# Mutating an antibody Fv against a Marinobacter GGDEF protein

The target was a GGDEF domain-containing protein from an unclassified Marinobacter.

Target sequence, possibly a single domain of the protein: MLKVRNGKSQERLVFVLRDDSARRRENERLSWEASHDPLTQLLNRRAFGLGLDKALLEAGQNKVATVMCLIDLDHFKPVNDKGGHLTGDELLRRLADLLRQTVRQSDTVARLGGDEFGILLPSCGMECAEALAERIRAGIEVLVVEHEGEDYSVTASIGLAQINPTDTSTKAIMARADEGSYLAKGRGRNQVVLMSGA

Starting Fv, with VH and VL each numbered sequentially: VH: EVKLVESGGGLVKPGGSLKLSCAASGFTFSDYWMSWVRQSPEKRLEWVAEVNQDGSEKYYPDTVTGRFTISRDNAKNILYLEMSSLRSEDTAMYYCTRNHRPDSDGSYFGYWGQGTLVTVSA VL: DILLTQSPASLSASVGETVTITCRASENVGNKVAWYQQKQGKSPQLLVYNGFYEAEGVPSRFSGSGSDTQFSLKINTLQPEDFGTYYCQHFYDLPTTFGGGTKLEIK

Computed backbone of the complex, before any changes:
Amino acid sequence: MLKVRNGKSQERLVFVLRDDSARRRENERLSWEASHDPLTQLLNRRAFGLGLDKALLEAGQNKVATVMCLIDLDHFKPVNDKGGHLTGDELLRRLADLLRQTVRQSDTVARLGGDEFGILLPSCGMECAEALAERIRAGIEVLVVEHEGEDYSVTASIGLAQINPTDTSTKAIMARADEGSYLAKGRGRNQVVLMSGA
Amino acid sequence: EVKLVESGGGLVKPGGSLKLSCAASGFTFSDYWMSWVRQSPEKRLEWVAEVNQDGSEKYYPDTVTGRFTISRDNAKNILYLEMSSLRSEDTAMYYCTRNHRPDSDGSYFGYWGQGTLVTVSA
Amino acid sequence: DILLTQSPASLSASVGETVTITCRASENVGNKVAWYQQKQGKSPQLLVYNGFYEAEGVPSRFSGSGSDTQFSLKINTLQPEDFGTYYCQHFYDLPTTFGGGTKLEIK
Repeated sequence: MLKVRNGKSQERLVFVLRDDSARRRENERLSWEASHDPLTQLLNRRAFGLGLDKALLEAGQNKVATVMCLIDLDHFKPVNDKGGHLTGDELLRRLADLLRQTVRQSDTVARLGGDEFGILLPSCGMECAEALAERIRAGIEVLVVEHEGEDYSVTASIGLAQINPTDTSTKAIMARADEGSYLAKGRGRNQVVLMSGA
Repeated sequence: EVKLVESGGGLVKPGGSLKLSCAASGFTFSDYWMSWVRQSPEKRLEWVAEVNQDGSEKYYPDTVTGRFTISRDNAKNILYLEMSSLRSEDTAMYYCTRNHRPDSDGSYFGYWGQGTLVTVSA
Repeated sequence: DILLTQSPASLSASVGETVTITCRASENVGNKVAWYQQKQGKSPQLLVYNGFYEAEGVPSRFSGSGSDTQFSLKINTLQPEDFGTYYCQHFYDLPTTFGGGTKLEIK
């Protein structure tokens, strides 16, 4: 019986497992590592890219409207510099938990690298996406990690880009969302910027 | 569509001064950090100045600190580089760039002009 | 200052080949690396940012990878327009610095 491990939470089939258990566990581990971020257990950049490919295809077929959300943390480098990498790692784990608890099961949530996170919001227009992004922004703003008597916190600059049928590549979508987060940083950080189509 | 056009390069003697200009169009100039990056005759690239959106923050490497001043005129969409106490090692093609500055201390450079050549020789 | 060491300094390859250029940082820079292409007589152009995101308009045959201190730019199925000089750059801290360049020549 071959299983995708993440999908059957309480299950256990009651089996007699006398051989090959170690190989099966290793294969499942390798599959998980290929698609997930080891620190946060969110999807990784590769898995996010596959989701973005699917969303672009669906937009071209006029089936599902999807918004991409790019989250870039403000002032994360000082958390690592002053609080150490364990403090930064804890902040990223707490952020990942917040994201999981805030999004729907149909949404894609990934850590793209370092201090960047991506979300795909299928069946969600820009007004719906803005509301969700604002809840995320507000939640991040109040996260605090304590280490050795000091409190560490961040804010987020968030770009939103609708995936349009006219987009020629996922690079264009990523670039538009990235421009939004960049503009948010330039406008004072800790805010959501919606990128109108182009 | 984004256009950056440098001017003001030329031949100057060591110890001399020069002011470069970069005319920007095709984007909202005041929304972006801007930089100067130079390329030596040996093809080495070196960042030499950057300035934030309103001109209030300016950053330089040690190689040019005290000799170069970056500035911007957001009403005219022009970026400037004033260079003084020029040395032969300042000979380079000088590029104007529009920056991306993520949550880190440095920038990467999404758009580049065509450059203006500065030659410092006796 | 963070030093970037590119290798190789020059490389000859034929159209259709796959090549890899590497960039080693003297300190951990996370994913804060960009890659640039400079064709003869032209200014540099951004190819890759944050280690692996391809800039808009960049063909899919270009891909960046790596983290921390070791980074690579891979060019699959070289085309005639890909020949030129490639630079890596870190933007983790000031001063931001560039690698020495890799000249890619047609064989």

All structures and binding effects described here were predicted by computation, and none was measured.

## Round 1: VH D103V

The first mutation replaced an aspartate in CDR-H3 with valine. The starting Fv could not be placed reliably on the target, so VH D103 had no contacts to speak of.

The variant was less likely to bind, by the model, and the starting design remained the template. Its placement was also uncertain, which left no structural explanation for the decline.

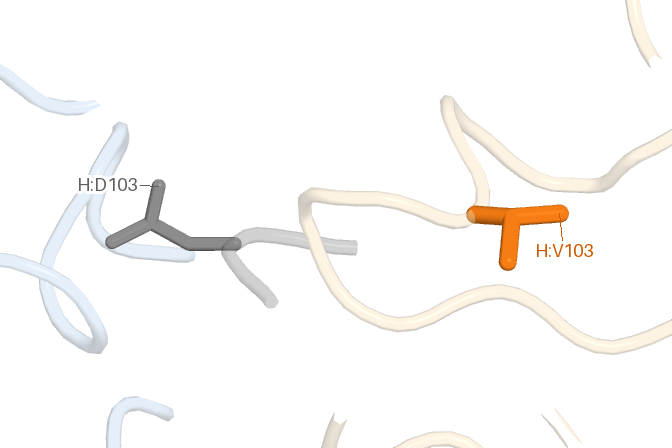
VH D103V, with no target residue near enough to draw; in the close-ups the old side chain is gray, the new one orange and target residues blue. The close-ups each come from a single predicted structure, whose polar contacts are dashed; the text counts only contacts that most of the models share.

## Round 2: VL Y53W

VL Y53, in CDR-L2, was changed to tryptophan. With the template's position still unsettled, the tyrosine had no identifiable partners.

The mutation was predicted to improve binding, and the variant became the template. The Fv now took up a defined position, with VL W53 lying against target R45, L112 and M174. Leucine, methionine and the aliphatic stem of an arginine make a good bed for an aromatic ring, and the larger indole probably covered it better than a phenol could.

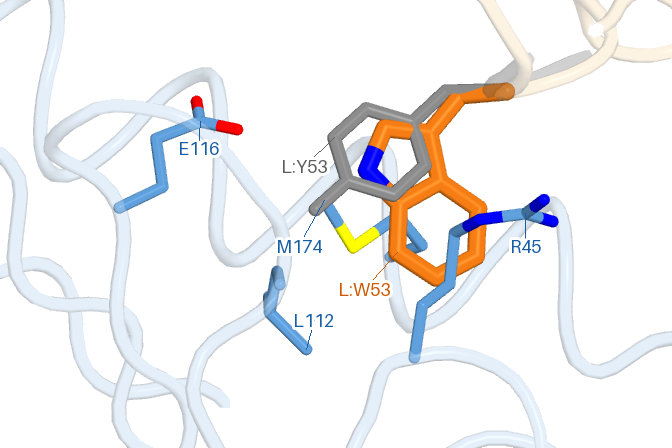
VL Y53W, shown with target R45, L112, E116 and M174.

## Round 3: VH Y32K

In CDR-H1, VH Y32 was replaced by lysine. The tyrosine had hydrogen-bonded to target E179 and rested against Y182, both on one helix.

Predicted binding was essentially unchanged, and the template was kept. The lysine formed a salt bridge with E179 and still touched Y182. Nearby, VH H100 gained contact with target D178, and VH D103 met target K185 but also approached the like-charged D72. The backbone hydrogen bond from VH N99 to target Y182 was lost, as was the contact of VL W53 with target R45. These gains and losses may simply have cancelled.

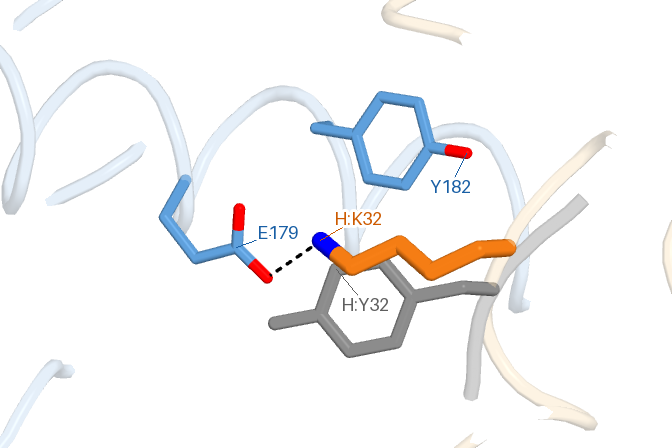
VH Y32K beside target E179 and Y182.

## Round 4: VH Y108A

VH Y108, late in CDR-H3, was cut back to alanine. Its hydroxyl had made a hydrogen bond to target D178.

This was computed to be unfavorable, and the tyrosine stayed. The variant no longer had a dependable position on the target. The missing hydrogen bond may have mattered, though a ring at the base of CDR-H3 could equally have been supporting the loop.

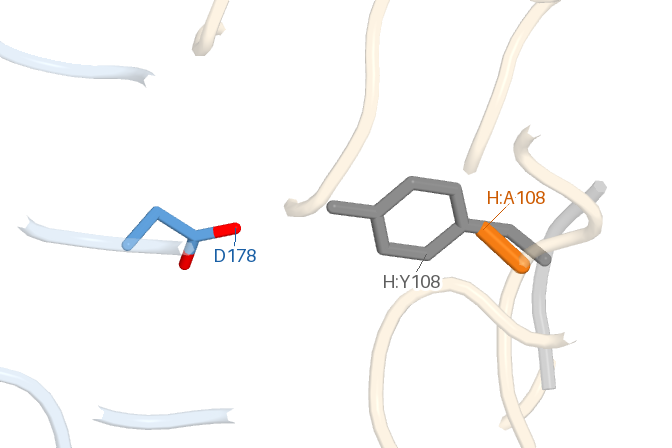
VH Y108A with target D178.

## Round 5: VH D103N and VL Y92R

This round paired asparagine at VH 103 with arginine at VL 92, in CDR-L3. VH D103 had touched target L73 and D74, hydrogen-bonded to the backbone of H75 and F76, and formed a salt bridge with K185, while sitting close to the acidic D74 and D115. VL Y92 had leaned on target K77.

Predicted binding was sharply reduced, and neither mutation was kept. The model could not settle on an arrangement for the complex. An arginine next to target K77 could have been repelled, and the asparagine gave up a salt bridge, but the two effects could not be separated.

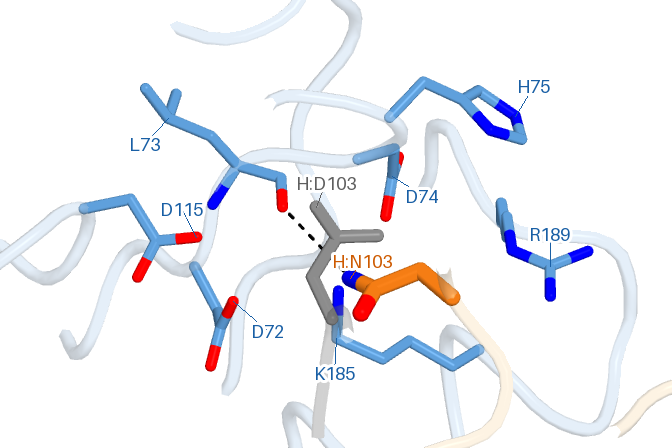
VH D103N among target D72, L73, D74, H75, D115, K185 and R189.

## Round 6: VL G30M

Methionine was introduced at VL G30 in CDR-L1, where the glycine had made no consistent contact with the target.

The change was predicted to be helpful and joined the template. VL M30 reached target F76 and the G114 and D115 turn of the GGDEF motif. A flexible, nonpolar side chain can mold itself to a phenyl ring and the exposed backbone of a glycine, so it probably buried surface that had gone unused.

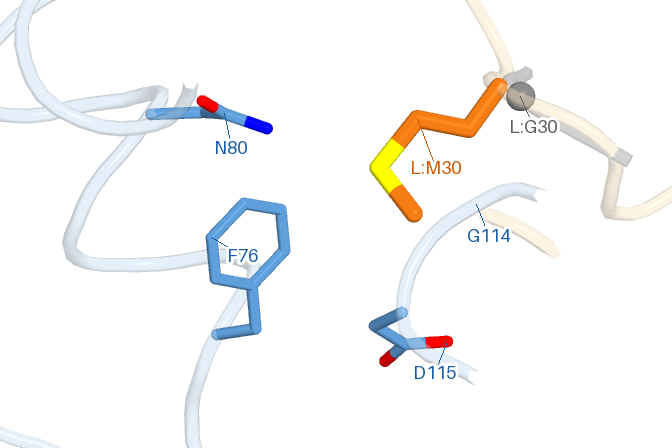
VL G30M with target F76, N80, G114 and D115.

## Round 7: VL K32L

Two positions along the same loop, VL K32 was changed to leucine. The lysine had formed a salt bridge with target D115.

The mutation was predicted to impair binding severely and was discarded. No reliable complex emerged. Leucine offers nothing to a carboxylate, so the likely cause was the loss of a charged partner for this acidic turn.

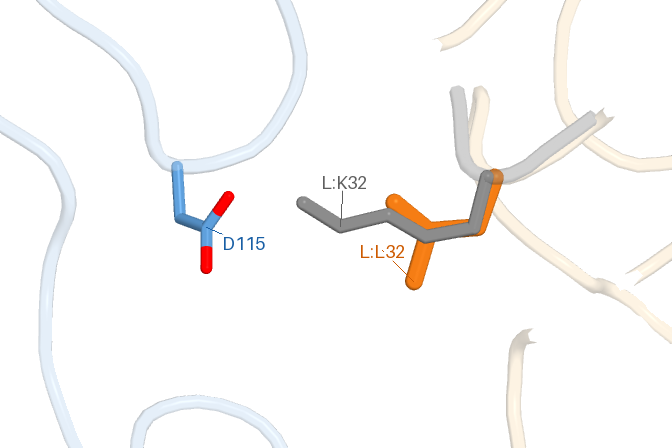
VL K32L and target D115.

## Round 8: VH Y32G

VH Y32 was next replaced by glycine. In the current template the tyrosine lay against target E179 and Y182 and hydrogen-bonded to the glutamate.

The substitution was predicted to be harmless but brought no gain, so the template stood. The glycine had no lasting contact with the target. Since tyrosine, lysine and glycine all fared similarly, this side chain apparently contributed little on its own.

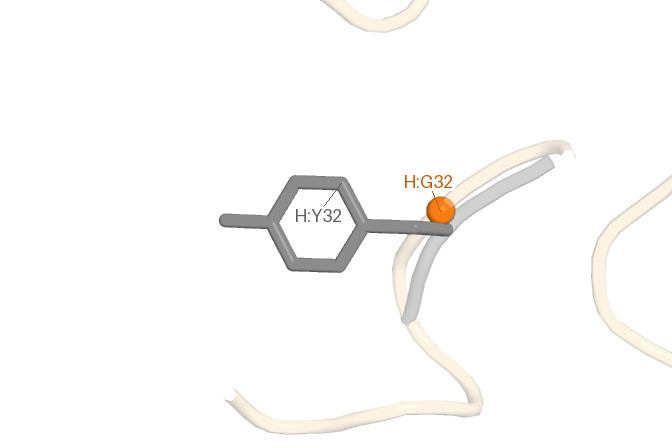
VH Y32G, with no target residue close enough to be drawn.

## Round 9: VH D103G and VL W53L

Glycine at VH 103 was combined with leucine at VL 53. In this template VH D103 pressed against the like-charged target D74, hydrogen-bonded to the backbone of H75 and paired with R189. VL W53 still covered target R45, L112 and M174.

The double mutant was far less likely to bind, by the model, and was dropped. Its position on the target could not be established. Shrinking the tryptophan that had first settled the complex was a plausible cause, although glycine may also have loosened CDR-H3.

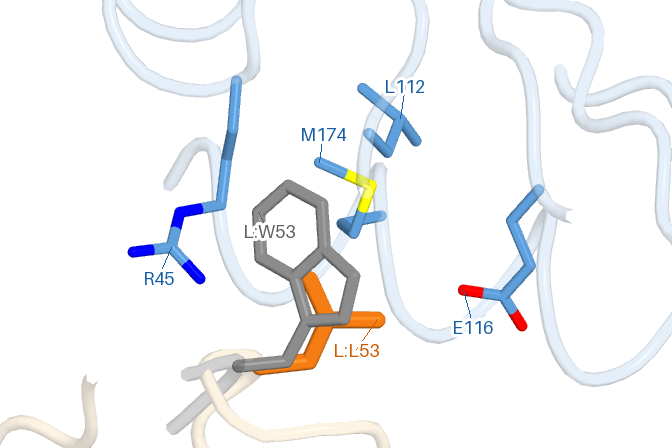
VL W53L, shown with target R45, L112, E116 and M174.

## Round 10: VH Y32K and VH H100G

Lysine at VH 32 returned, this time with glycine at VH 100 in CDR-H3. VH Y32 had contacted target E179 and Y182, with a hydrogen bond to the former. VH H100 had hydrogen-bonded to target D178 and lain against Y182.

Predicted binding was greatly improved, and both mutations entered the template. VH K32 again bridged to target E179 and touched Y182, while VH G100 only grazed Y182. The neighboring VH R101 gained contacts with target D72 and S181, though VH D31 came close to the like-charged E179.

Y32K alone had made no difference on an earlier template, which pointed to H100G or to the combination. Removing the histidine may have given CDR-H3 the room or flexibility to settle against the helix.

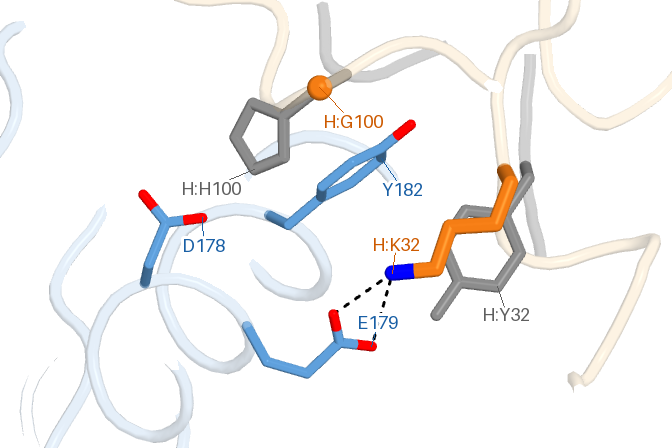
VH Y32K and VH H100G facing target D178, E179 and Y182.

## Round 11: VH P102Q

VH P102, which rested on target Y182 from the middle of CDR-H3, was changed to glutamine.

The result was computed to be neutral, and the proline was retained. The glutamine made only a glancing contact with target K185, and VL E54 lost a contact with target K171. Neither the proline's rigidity nor its contact with Y182 seemed essential.

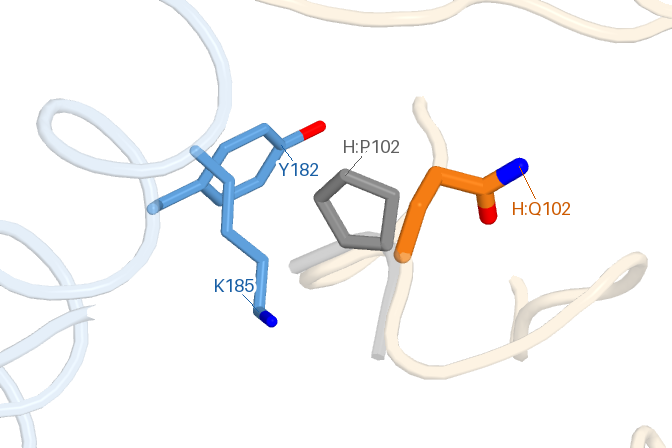
VH P102Q near target Y182 and K185.

## Round 12: VH D103Y and VL F52W

Tyrosine was placed at VH 103 and tryptophan at VL 52, in CDR-L2. VH D103 now sat near target D72 and E116, both negative like itself. VL F52 had touched only target R45.

The pair was computed to be favorable and was carried forward. VH Y103 lay along target K77 and D115 and hydrogen-bonded to the K77 backbone. VL W52 spread over target R45, L112 and M174, with a hydrogen bond to the L112 backbone. VL W53 exchanged its contact with target R45 for one with L70, and VL N31 gained a hydrogen bond to target E116.

The two tryptophans probably filled the nonpolar patch more completely, while the tyrosine may have relieved repulsion and added contact. Neither mutation was tested alone. Removing the charge at VH 103 was no general remedy, since the earlier valine, asparagine and glycine variants had all fared worse.

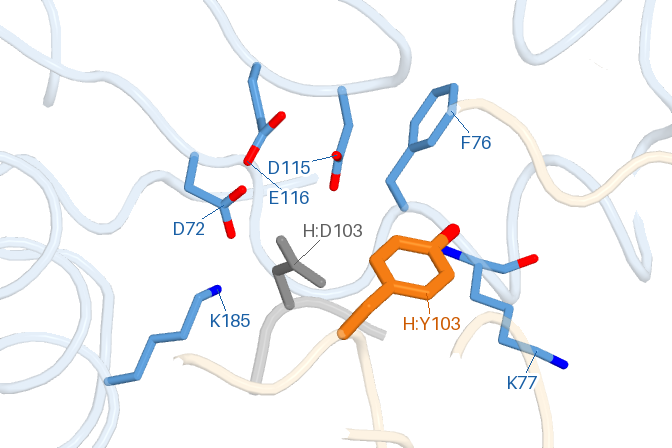
VH D103Y with target D72, F76, K77, D115, E116 and K185.

## Round 13: VH N99R and VL Y92V

Arginine replaced VH N99 at the start of CDR-H3, and valine replaced VL Y92. The asparagine had been linked to target Y182 by a backbone hydrogen bond. The tyrosine had lain against target K77 and hydrogen-bonded to D81.

Together they were predicted to be very harmful, and the template was unchanged. The Fv lost its well-defined placement. Valine lacks both the reach and the hydroxyl of tyrosine, and a long arginine may have crowded the base of CDR-H3. Either could have been responsible.

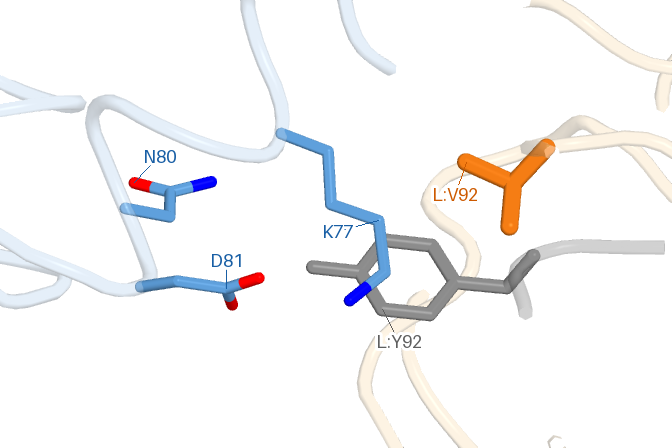
VL Y92V beside target K77, N80 and D81.

## Round 14: VH N99K and VH R101Y

Here VH N99, with its backbone hydrogen bond to target Y182, became lysine, and VH R101 became tyrosine. The arginine had formed salt bridges with target D72, E116 and D178 and had also touched S181, Y182 and K185.

Predicted binding fell steeply, and both mutations were rejected. VH K99 scarcely reached target Y182. VH Y101 hydrogen-bonded to target D72 and still touched Y182 and K185, but the salt bridges were gone. So were the backbone hydrogen bond between VH G100 and target Y182 and the contact of VH S104 with target K77. These wider losses suggested that one or both mutations had displaced the loop.

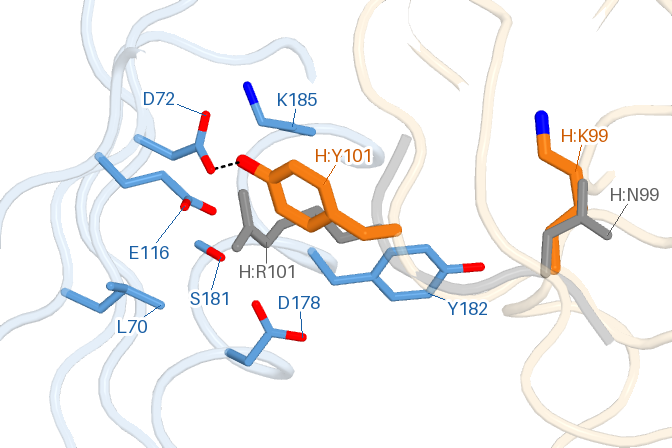
VH R101Y and VH N99K with target L70, D72, E116, D178, S181, Y182 and K185.

## Round 15: VH R101Y and VL W52A

VH R101Y was tried again, now with alanine at VL 52. The arginine had occupied the acidic site formed by target D72, E116 and D178. VL W52 had covered target R45, L112 and M174 and hydrogen-bonded to the L112 backbone.

This combination was computed to be strongly unfavorable and was not adopted. VH Y101 touched only target Y182 and K185, and VL A52 just brushed target R45. The VH G100 backbone again lost its bond to target Y182, hinting that a ring at VH 101 disturbed the loop. Stripping the indole from the nonpolar patch could also have accounted for much of the drop.

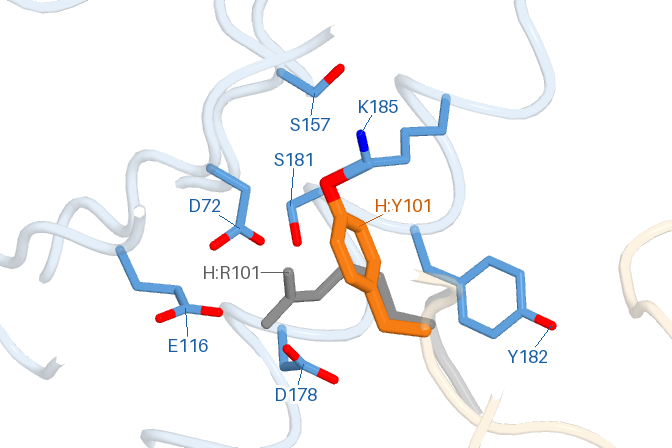
VH R101Y among target D72, E116, S157, D178, S181, Y182 and K185.

## Round 16: VH R101S

VH R101 was changed to serine on its own, removing the side chain that paired with target D72, E116 and D178.

The variant was about as likely to bind as the template, by the model, and the arginine stayed. VH S101 touched target Y182 and hydrogen-bonded to K185. VH P102 also met target K185, gaining a backbone hydrogen bond, while VL W53 lost contact with target L70.

The arginine's salt bridges were therefore replaceable, perhaps because the new bonds compensated and because burying charges has its own cost. The declines in rounds 14 and 15 more likely reflected the tyrosine's bulk or the accompanying mutations.

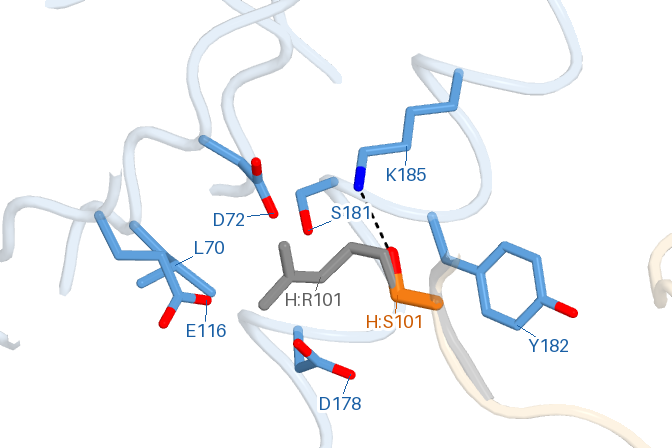
VH R101S with target L70, D72, E116, D178, S181, Y182 and K185.

## Round 17: VH D31N and VL D93S

Two aspartates were neutralized, one in CDR-H1 and one in CDR-L3. VH D31 had touched target L183 while lying near the like-charged E179. VL D93 had formed a salt bridge with target K77.

Predicted binding was much the same, and the template was kept. VH N31 preserved the L183 contact without the repulsion, whereas VL S93 was left barely in reach of target K77. A small gain may have offset a small loss, or neither charge mattered much.

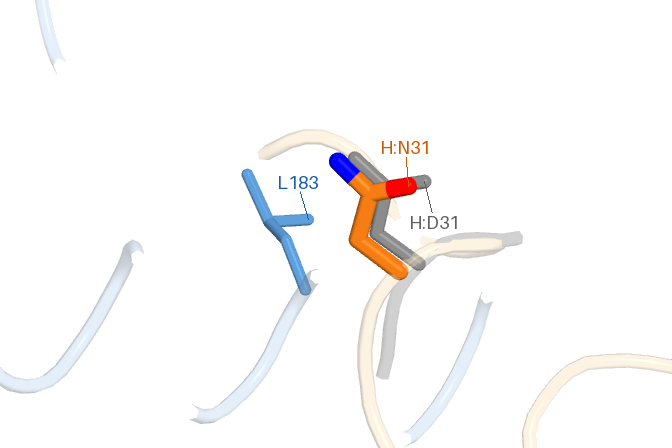
VH D31N next to target L183.

## The final design

The best design was the template from round 12, which carried VH Y32K, H100G and D103Y together with VL G30M, F52W and Y53W. It had a confidently modelled interface and was predicted to bind far better than the starting Fv.

Final sequence: VH: EVKLVESGGGLVKPGGSLKLSCAASGFTFSDKWMSWVRQSPEKRLEWVAEVNQDGSEKYYPDTVTGRFTISRDNAKNILYLEMSSLRSEDTAMYYCTRNGRPYSDGSYFGYWGQGTLVTVSA VL: DILLTQSPASLSASVGETVTITCRASENVMNKVAWYQQKQGKSPQLLVYNGWWEAEGVPSRFSGSGSDTQFSLKINTLQPEDFGTYYCQHFYDLPTTFGGGTKLEIK

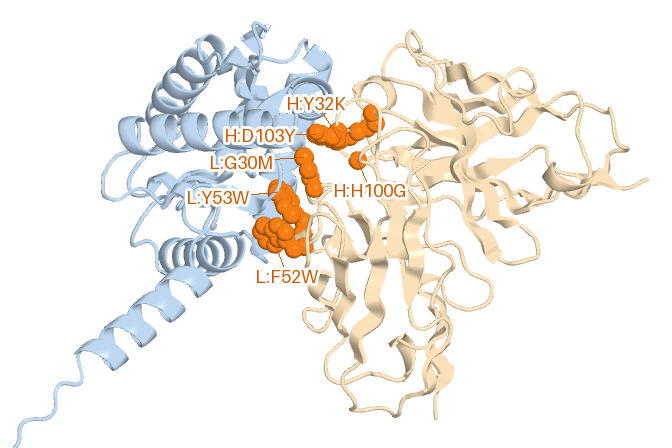
The whole final complex, with the target pale blue, the Fv pale orange and the side chains that differ from the start as orange spheres.

## What this target wants from a binder

The predictions favored large aromatic side chains over target R45, L70, L112 and M174, supplied by tryptophans at VL 52 and 53. Around the GGDEF turn they favored a flexible nonpolar residue at VL 30, against target F76 and G114, and a lysine at VL 32, which paired with target D115 and E116 in the final model. Tyrosines at VH 103 and VL 92 flanked target K77, although neither was tested in isolation.

Along the helix bearing target Y182, the fit of the backbone appeared to matter more than any one side chain. VH W33, N99 and G100 all engaged that tyrosine through backbone hydrogen bonds, and the largest predicted gain came when glycine at VH 100 arrived with lysine at VH 32. There was latitude at VH 32 and 102, and VH 101 accepted serine as well as arginine, so a salt bridge in a model was not proof of importance.

The predictions argued most directly against replacing VL K32 with a nonpolar residue or trimming VH Y108. With less certainty, because the mutations came in pairs, they also disfavored shrinking either CDR-L2 tryptophan, replacing VL Y92, or putting a long basic side chain at VH 99 or a tyrosine at VH 101.